# Mutations at the interface of a nanobody and a TonB-dependent receptor plug domain

The target was the plug domain of a TonB-dependent receptor from Chitinophaga: MKLFTGICCLLLMGAGAKAQEAADDAVQVYVVDSVEVESSAVNNIGPDQIAMITIARGRKTIEKFGERAANGVFYLETKPFARKRYNRLFSNLSPAYAAALQKLGSDSSFRYIMGDSVLTTNLESQLAAIEPRDITEVKVLTDPAQLKQYGLKEGEIGVVVKTK

The starting binder was a nanobody (VHH) of 124 residues: DVQLVESGGGLVHPGGSLRLSCAASGRTSSINYMGWFRQAPGKDREFVAAISWSGGSLYYADSVQGRFTISRDNDKNSVYLQMNSLKPEDTAVYYCAALTSKLVLEFFTRPDYWGRGTQVTVSS

Predicted starting complex, target first:
Amino acid sequence: MKLFTGICCLLLMGAGAKAQEAADDAVQVYVVDSVEVESSAVNNIGPDQIAMITIARGRKTIEKFGERAANGVFYLETKPFARKRYNRLFSNLSPAYAAALQKLGSDSSFRYIMGDSVLTTNLESQLAAIEPRDITEVKVLTDPAQLKQYGLKEGEIGVVVKTK
Amino acid sequence: DVQLVESGGGLVHPGGSLRLSCAASGRTSSINYMGWFRQAPGKDREFVAAISWSGGSLYYADSVQGRFTISRDNDKNSVYLQMNSLKPEDTAVYYCAALTSKLVLEFFTRPDYWGRGTQVTVSS
């Protein structure tokens, strides 16, 4: 075999794998914050702005978007959009959460707890990734003794999200 | 340059759990995204999960959301994939990947660096 065959096979396999991956795995449907967009719009969204990305495939996506969804649908939620979505979800699951959110106008003083841990970094991403059907309880803590148990300050609102 | 080394693959029964690790070395400060792909026999390589360095945002394929959790440690040189409720369909070679570009779509099409992969087999 010629020199180019050895190097070319590696380059062709690498290039063919990339080219085939791009061609065969090319997602044609992009959705940002529930709005279908062109792929170029995604490049304007920096890593710090992204809460969640989901690549969805299968019959339900083809039913919604047609054959152009055959290679999947790229879903992106920005942090503000994700926050509004899980604020609504938790409000629907907990009258106490809904009342606290309505009274304060935002969740800026809320501290979210999953398992035994208070969420600190990537909060929107962690909350946005919760499957709604997996949530068993959304509990609001305002009692100073309970807040202190989690290392939270008086005046903060604890929100325990329990999942299956 | 960046080197990625996977570990933690193996054989488990359906419903079991595994934890994959990927250690990054070299010029790791240039990484913007890091995560996991997998390739089952006879199938194309597919996205599994990723994390952004900036902001720590989490990304998942629909097929693993709720069952798999990606995380990183405090030194930011390693990522982990906790895989719970494993199914035979999760059987694949799992590859760690990294991207130095800030353009998130490039991670899903052509990451800059790949590990050599670790086998995960889910069978009775």
């Amino acid at each position: 075999m010629k020199l180019f065959t050895g190097i070319c096979c590696l380059l062709l396999m690498g290039a063919g794998a990339k080219a085939q991956e791009a061609a065969d795995d090319a997602v044609q449907v992009y959705v940002v914050d529930s709005v279908e967009v062109e792929s170029s719009a995604v490049n304007n969204i920096g890593p710090d702005q992204i809460a969640m990305i989901t690549i969805a495939r299968g019959r339900k996506t083809i039913e919604k978007f047609g054959e152009r969804a055959a290679n999947g649908v790229f879903y992106l939620e920005t942090k503000p959009f994700a926050r509004k979505r899980y604020n609504r979800l938790f409000s629907n699951l907990s009258p106490a959460y809904a009342a606290a959110l309505q009274k304060l106008g935002s969740d800026s003083s809320f501290r979210y707890i999953m398992g035994d841990s208070v969420l600190t970094t990537n909060l929107e991403s962690q909350l946005a990734a919760i499957e709604p059907r997996d949530i068993t309880e959304v509990k609001v803590l305002t009692d100073p003794a309970q807040l202190k148990q989690y290392g939270l300050k008086e005046g903060e609102i604890g929100v325990v999200v329990k999942t299956k | 340059d960046v080197q990625l080394v996977e570990s933690g693959g193996g054989l488990v029964h359906p419903g079991g759990s595994l934890r994959l690790s990927c250690a990054a070395s070299g010029r790791t400060s240039s990484i913007n995204y890091m995560g996991w792909f997998r390739q089952a026999p006879g199938k194309d390589r597919e996205f599994v999960a990723a994390i952004s360095w900036s902001g720590g945002s989490l990304y998942y394929a629909d097929s693993v959301q709720g069952r798999f959790t990606i995380s990183r440690d405090n030194d930011k040189n390693s990522v982990y994939l906790q895989m719970n409720s494993l199914k035979p369909e999760d059987t694949a070679v799992y590859y760690c990947a990294a991207l130095t570009s800030k353009l998130v779509l490039e991670f899903f099409t052509r990451p800059d660096y790949w590990g050599r992969g670790t086998q995960v087999t889910v069978s009775s």

The site centred on a target strand running from Ala51 to Ala56, together with hydrophobic neighbours including Tyr30, Val42, Pro47 and Phe74. The nanobody's CDR2 and adjoining framework lay along this strand, while CDR3 covered the hydrophobic surface. Residues are numbered sequentially along each chain, without an antibody numbering scheme.

All structures and binding outcomes described here were computed, not measured. Each variant was built from and compared with the best design so far, termed the baseline. Mutations always refer to the nanobody.

## Tyr33 to Met

Tyr33 in CDR1, which rested against target Pro47, was replaced by methionine. Predicted binding was reduced, and the mutation was dropped. The variant could not be placed reliably on the target, so its contacts offered no explanation.

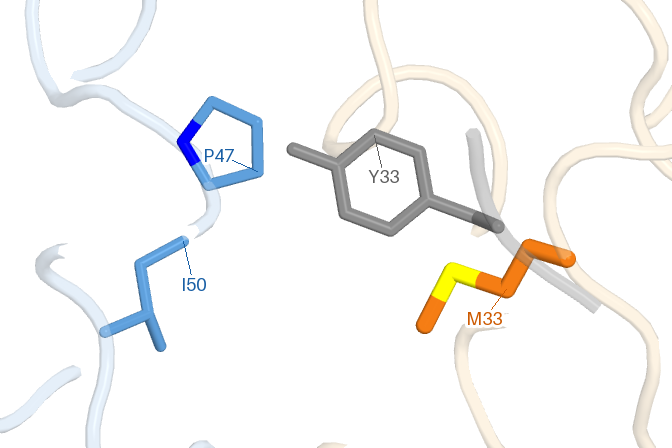
Tyr33 to Met near target Pro47 and Ile50, with the old side chain in gray, the new one in orange and target residues in blue. Dashes in these pictures mark polar contacts in a single prediction; some don't hold up in repeat predictions, and the text doesn't count them.

## Phe108 to Asn

Asparagine replaced Phe108 in CDR3, whose ring lay against target Ile53, Ile55 and Phe74. This variant came out behind in the prediction, with an uncertain binding orientation. A small polar amide was probably a poor partner for that hydrophobic cluster.

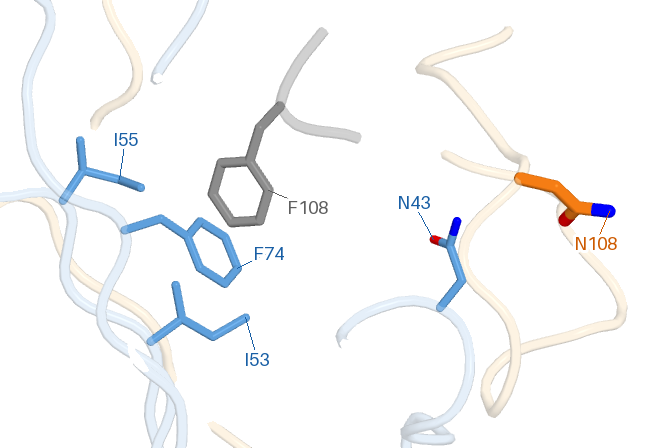
Phe108 to Asn, overlaid on the baseline pose, with target Asn43, Ile53, Ile55 and Phe74.

## Tyr33 to Asp and Thr109 to Lys

Tyr33, the contact with target Pro47, became aspartate, while Thr109 in CDR3, which had no stable target contact, became lysine. The result was a large predicted gain, and both mutations entered the baseline.

Neither new residue touched the target consistently. However, nanobody Ser57 gained a hydrogen bond to the backbone of target Pro47, and nanobody Leu58 paired its backbone with target Ala51 and Ile53, while nanobody Tyr59 lost contact with target Ile50. The mutations may have let CDR2 settle along the strand, although their individual contributions could not be separated.

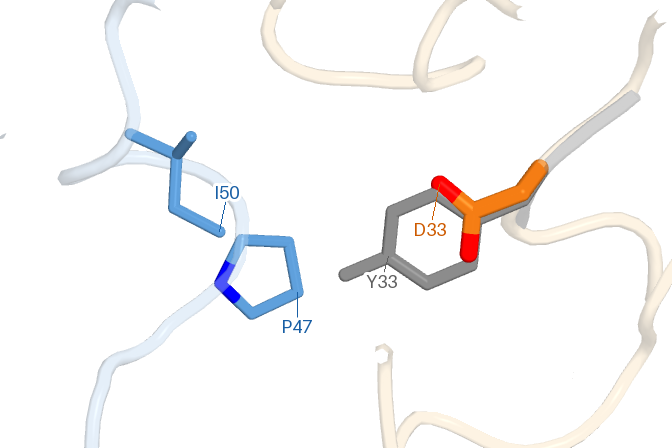
Tyr33 to Asp, with target Pro47 and Ile50.

## Leu105 to Arg and Phe108 to Arg

Arginine replaced two CDR3 residues: Leu105, which contacted target Tyr30, Ser39, Val42 and Phe74, and Phe108, which covered target Ile53, Ile55 and Phe74. Computed binding went down sharply, and no dependable arrangement of the complex emerged. Burying charged groups against a largely nonpolar surface was the likely cost.

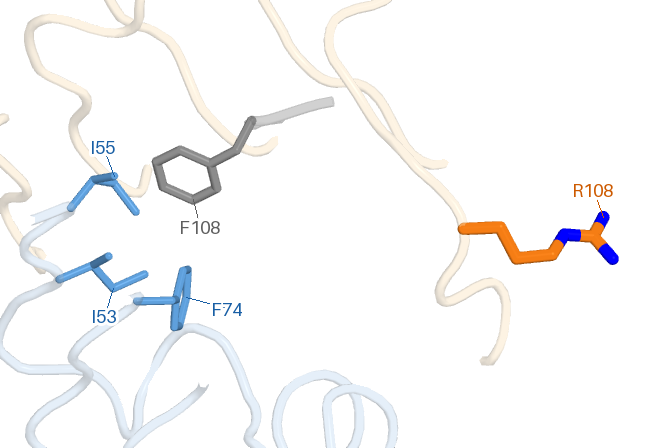
Phe108 to Arg, overlaid on the baseline pose, with target Ile53, Ile55 and Phe74.

## Leu105 to Ile

Leu105 alone was changed to its isomer, isoleucine, at its contact with target Tyr30, Ser39, Val42 and Phe74. By the model, this variant was far less likely to bind, and its placement was uncertain. Since size and hydrophobicity were preserved, the loss suggested sensitivity to shape, as isoleucine branches closer to the backbone.

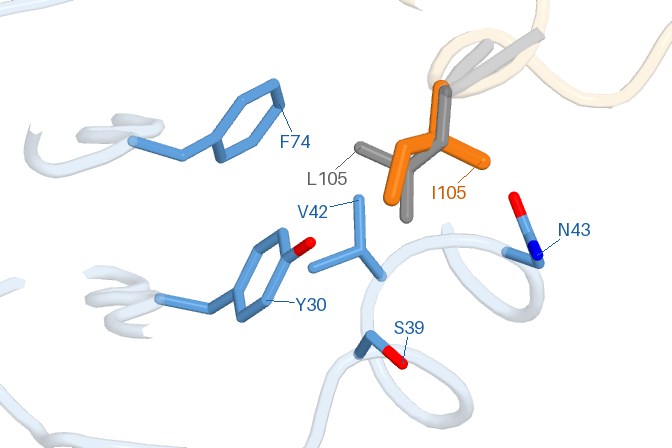
Leu105 to Ile, overlaid on the baseline pose, with target Tyr30, Ser39, Val42, Asn43 and Phe74.

## Tyr59 to Trp

Tyr59 in CDR2, which leaned on target Ile53, was enlarged to tryptophan. A large predicted loss followed, leaving the complex poorly defined. The bulkier indole may have been difficult to accommodate where the two backbones ran together.

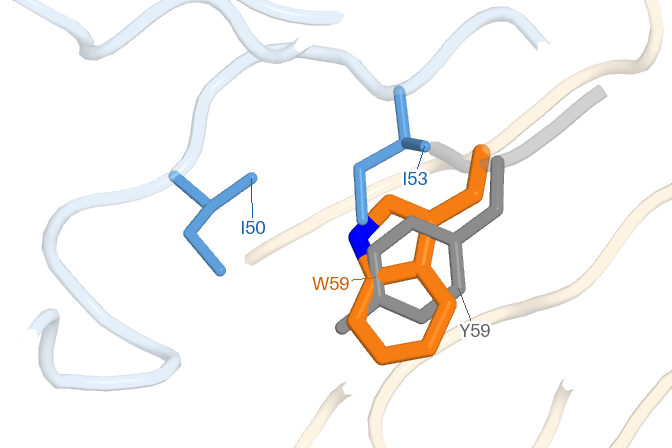
Tyr59 to Trp, with target Ile50 and Ile53.

## Asp33 to Tyr and Leu103 to Ser

Asp33, which had no lasting target contact, reverted to tyrosine, and Leu103 in CDR3, which touched target Asn43, became serine. Predicted binding was greatly reduced, so the baseline kept Asp33 and Leu103.

Tyr33 again met target Pro47, and Ser103 hydrogen-bonded to target Asn43. The nanobody shifted, bringing its Tyr59 against target Ile50 and its Val104 against target Ile53. Meanwhile, its Leu58 lost the backbone bonds to target Ala51 and Ile53, and its Asp62 lost a bond to the backbone of target Arg57. This was consistent with Tyr33 hindering strand pairing, although Ser103 could also have contributed.

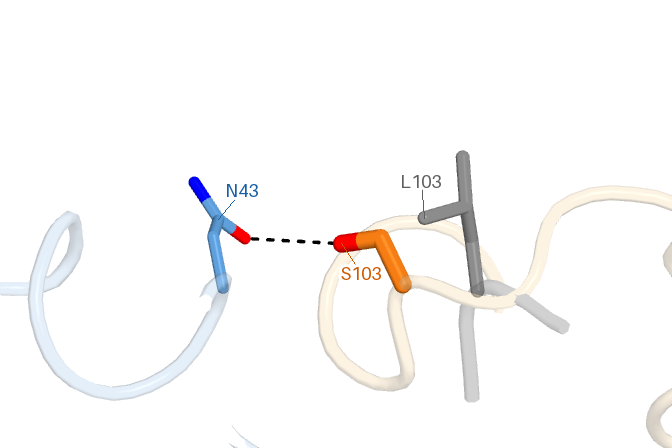
Leu103 to Ser, with target Asn43.

## Tyr59 to Ala

Tyr59, still against target Ile53, was shortened to alanine. Computed binding went up, and Ala59 was carried forward.

Alanine kept the contact with target Ile53. Nanobody Tyr60 now reached target Met52, and nanobody Val104 reached target Pro47, although the nanobody gave up the bond from its Asp62 to target Arg57 and the contact of its Leu105 with target Ser39. Together with the tryptophan result, this suggested that a small side chain allowed a closer fit.

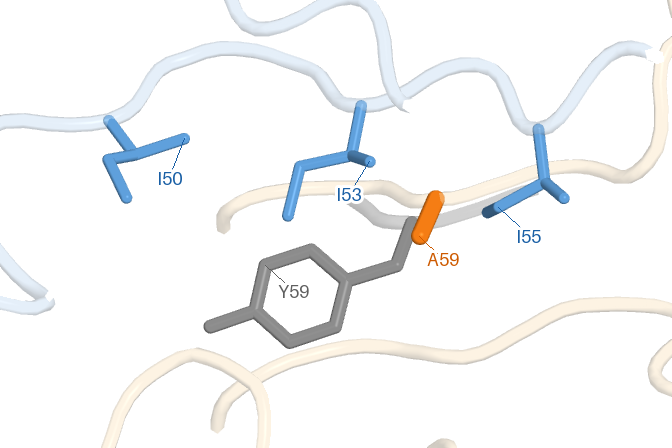
Tyr59 to Ala, with target Ile50, Ile53 and Ile55.

## Ser52 to Tyr

Ser52 in CDR2, which made no consistent contact with the target, was changed to tyrosine. The variant came out ahead in the prediction and became the baseline. The new ring lay against target Pro47 and Ile53, probably covering nonpolar surface that serine was too short to reach.

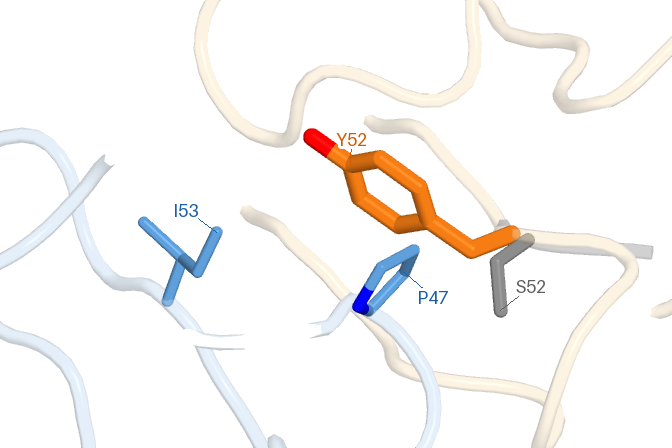
Ser52 to Tyr, with target Pro47 and Ile53.

## Leu103 to Gly

Leu103, by now without a stable target contact, was replaced by glycine. Predicted binding was essentially unchanged, and the baseline was retained. Glycine also stayed clear of the target, suggesting that this side chain mattered little. Backbone hydrogen bonds from nanobody Gly55 to target Lys79 and from nanobody Gly56 to target Ser125 disappeared without evident cost.

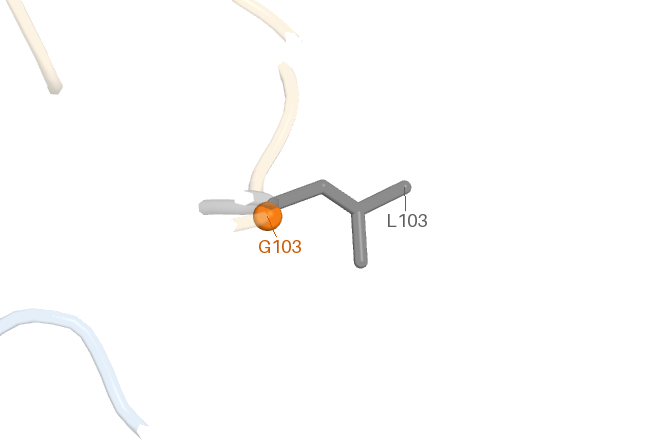
Leu103 to Gly, with no target residue near enough to be drawn.

## Phe108 to Ile

Isoleucine replaced Phe108 at its contact with target Ile53, Ile55 and Phe74. The outcome was a predicted loss. Ile108 still touched target Ile55 and Phe74 but no longer reached Ile53, suggesting that the cluster called for the breadth of a ring as well as hydrophobicity.

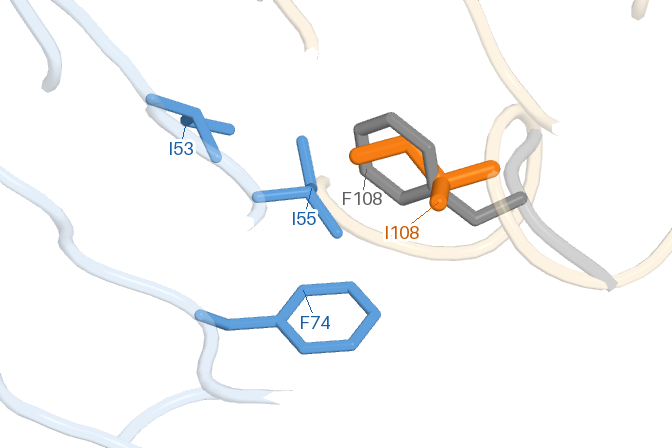
Phe108 to Ile, with target Ile53, Ile55 and Phe74.

## Arg110 to Lys

Arg110 in CDR3, which had no regular partner on the target, became lysine. The variant came out about level in the prediction and was not adopted. Lysine kept the positive charge and likewise formed no stable contact, which probably explained the tolerance.

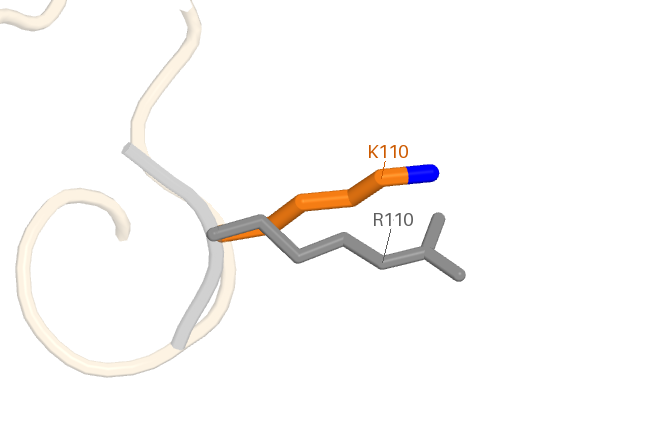
Arg110 to Lys, with no target residue within drawing range.

## Leu58 to Val

Valine replaced Leu58 in CDR2, which paired its backbone with target Ala51 and Ile53 and rested against target Ser125. Computed binding fell steeply.

Val58 retained only the backbone bond to target Ile53. Nanobody Gly55 and Gly56 lost their bonds to target Lys79 and Ser125, respectively, and nanobody Tyr60 parted from target Met52. Although valine generally suits strands, the longer reach of leucine may have been needed to seat this segment.

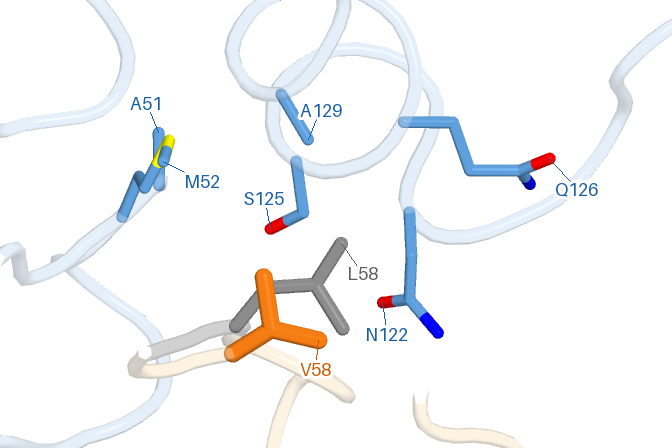
Leu58 to Val, with target Ala51, Met52, Asn122, Ser125, Gln126 and Ala129.

## Leu105 to Ile and Arg110 to Lys

Leu105, now touching target Tyr30, Val42 and Phe74, became isoleucine, and the noncontacting Arg110 became lysine. The model rated this variant less likely to bind. Ile105 kept target Tyr30 and Val42 but lost Phe74, and nanobody Gly56 lost its bond to target Ser125. Because Lys110 alone had been roughly neutral, isoleucine was the probable cause, in agreement with its earlier result.

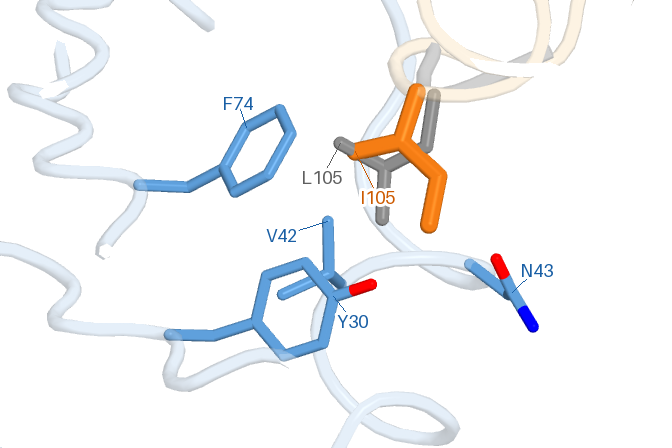
Leu105 to Ile, with target Tyr30, Val42, Asn43 and Phe74.

## Ala59 to Ile

Ala59, adjacent to target Ile53, was enlarged to isoleucine. The variant came out far behind in the prediction and could not be positioned with confidence. Alanine had thus fared better than tyrosine, tryptophan and isoleucine, which pointed to limited room at this position.

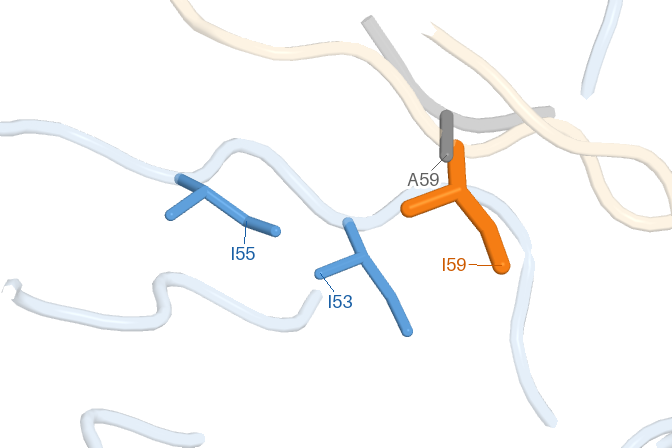
Ala59 to Ile, with target Ile53 and Ile55.

## Ile51 to Val

Ile51 in CDR2, which only grazed target Asn122, was trimmed to valine. Predicted binding was reduced. Val51 had no stable target contact, and the nanobody shifted. So marginal a contact hardly explained the loss, and isoleucine may instead have supported CDR2 from within.

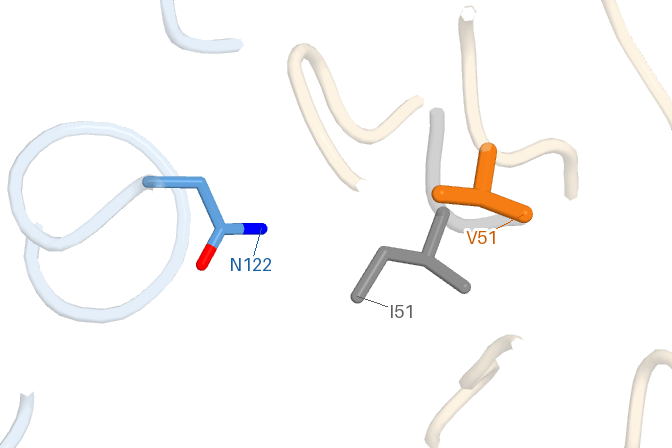
Ile51 to Val, with target Asn122.

## Gly56 to Gln

Glutamine replaced Gly56 in CDR2, whose backbone hydrogen-bonded to target Asn122 and Ser125. Computed binding went down. Gln56 kept the bond to target Ser125 and added one to Lys79, but lost Asn122. The pose moved, and nanobody Gly55 lost its own bond to target Lys79. The loop may have depended on a backbone conformation more accessible to glycine.

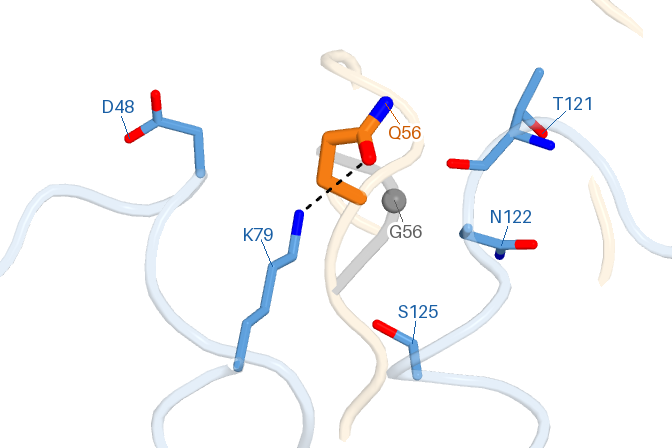
Gly56 to Gln, with target Asp48, Lys79, Thr121, Asn122 and Ser125.

## Ser54 to Asn

Ser54 in CDR2, in light contact with target Pro47 and Asp48, became asparagine. This gave a predicted loss. Asn54 held no consistent target contact, and nanobody Gly56 lost its bond to target Ser125. That bond had been lost without penalty in the Gly103 variant, so the contacts did not fully explain the result.

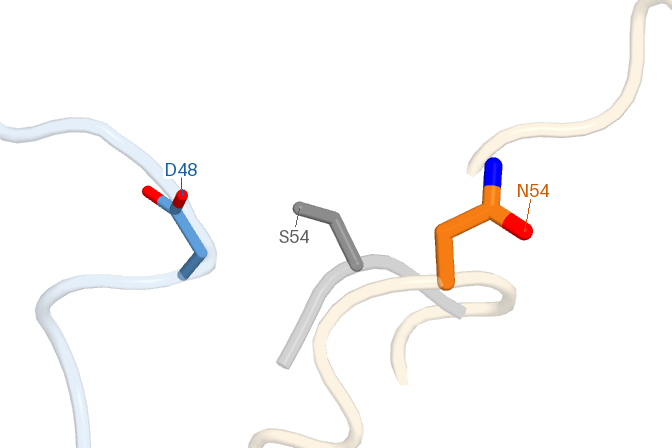
Ser54 to Asn, with target Asp48.

## The final design

The best design combined Tyr33 to Asp, Ser52 to Tyr, Tyr59 to Ala and Thr109 to Lys. By the model, it was far more likely to bind than the starting nanobody, and its interface was predicted with confidence.

Its sequence was: DVQLVESGGGLVHPGGSLRLSCAASGRTSSINDMGWFRQAPGKDREFVAAIYWSGGSLAYADSVQGRFTISRDNDKNSVYLQMNSLKPEDTAVYYCAALTSKLVLEFFKRPDYWGRGTQVTVSS

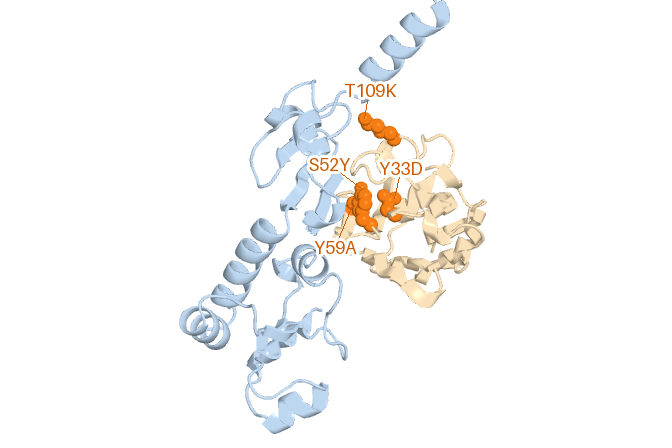
The final complex, with the target in pale blue, the nanobody in pale orange and the side chains that differ from the start as orange spheres.

## What the predictions favored at this site

The predictions favored a binder that paired its backbone with the target strand, here through nanobody Leu58, Tyr60 and Asp62 against target Ala51, Ile53 and Ile55. On the nanobody side, leucine was preferred to valine at 58 and a small alanine to larger residues at 59, while tyrosine at 52 covered target Pro47 and Ile53. The rest of CDR2 fared best with Ile51, Ser54 and Gly56 retained. Nanobody Asp33 and Lys109 were favored as a pair, apparently through an indirect effect.

CDR3 supplied hydrophobic anchors of particular shape: leucine at 105 for target Tyr30, Val42 and Phe74, and phenylalanine at 108 for target Ile53, Ile55 and Phe74. Nanobody positions 103 and 110 tolerated the single mutations tried. By these predictions, the changes to avoid were polar, charged or beta-branched replacements at the CDR3 anchors, and added bulk at nanobody positions 54, 56 and 59.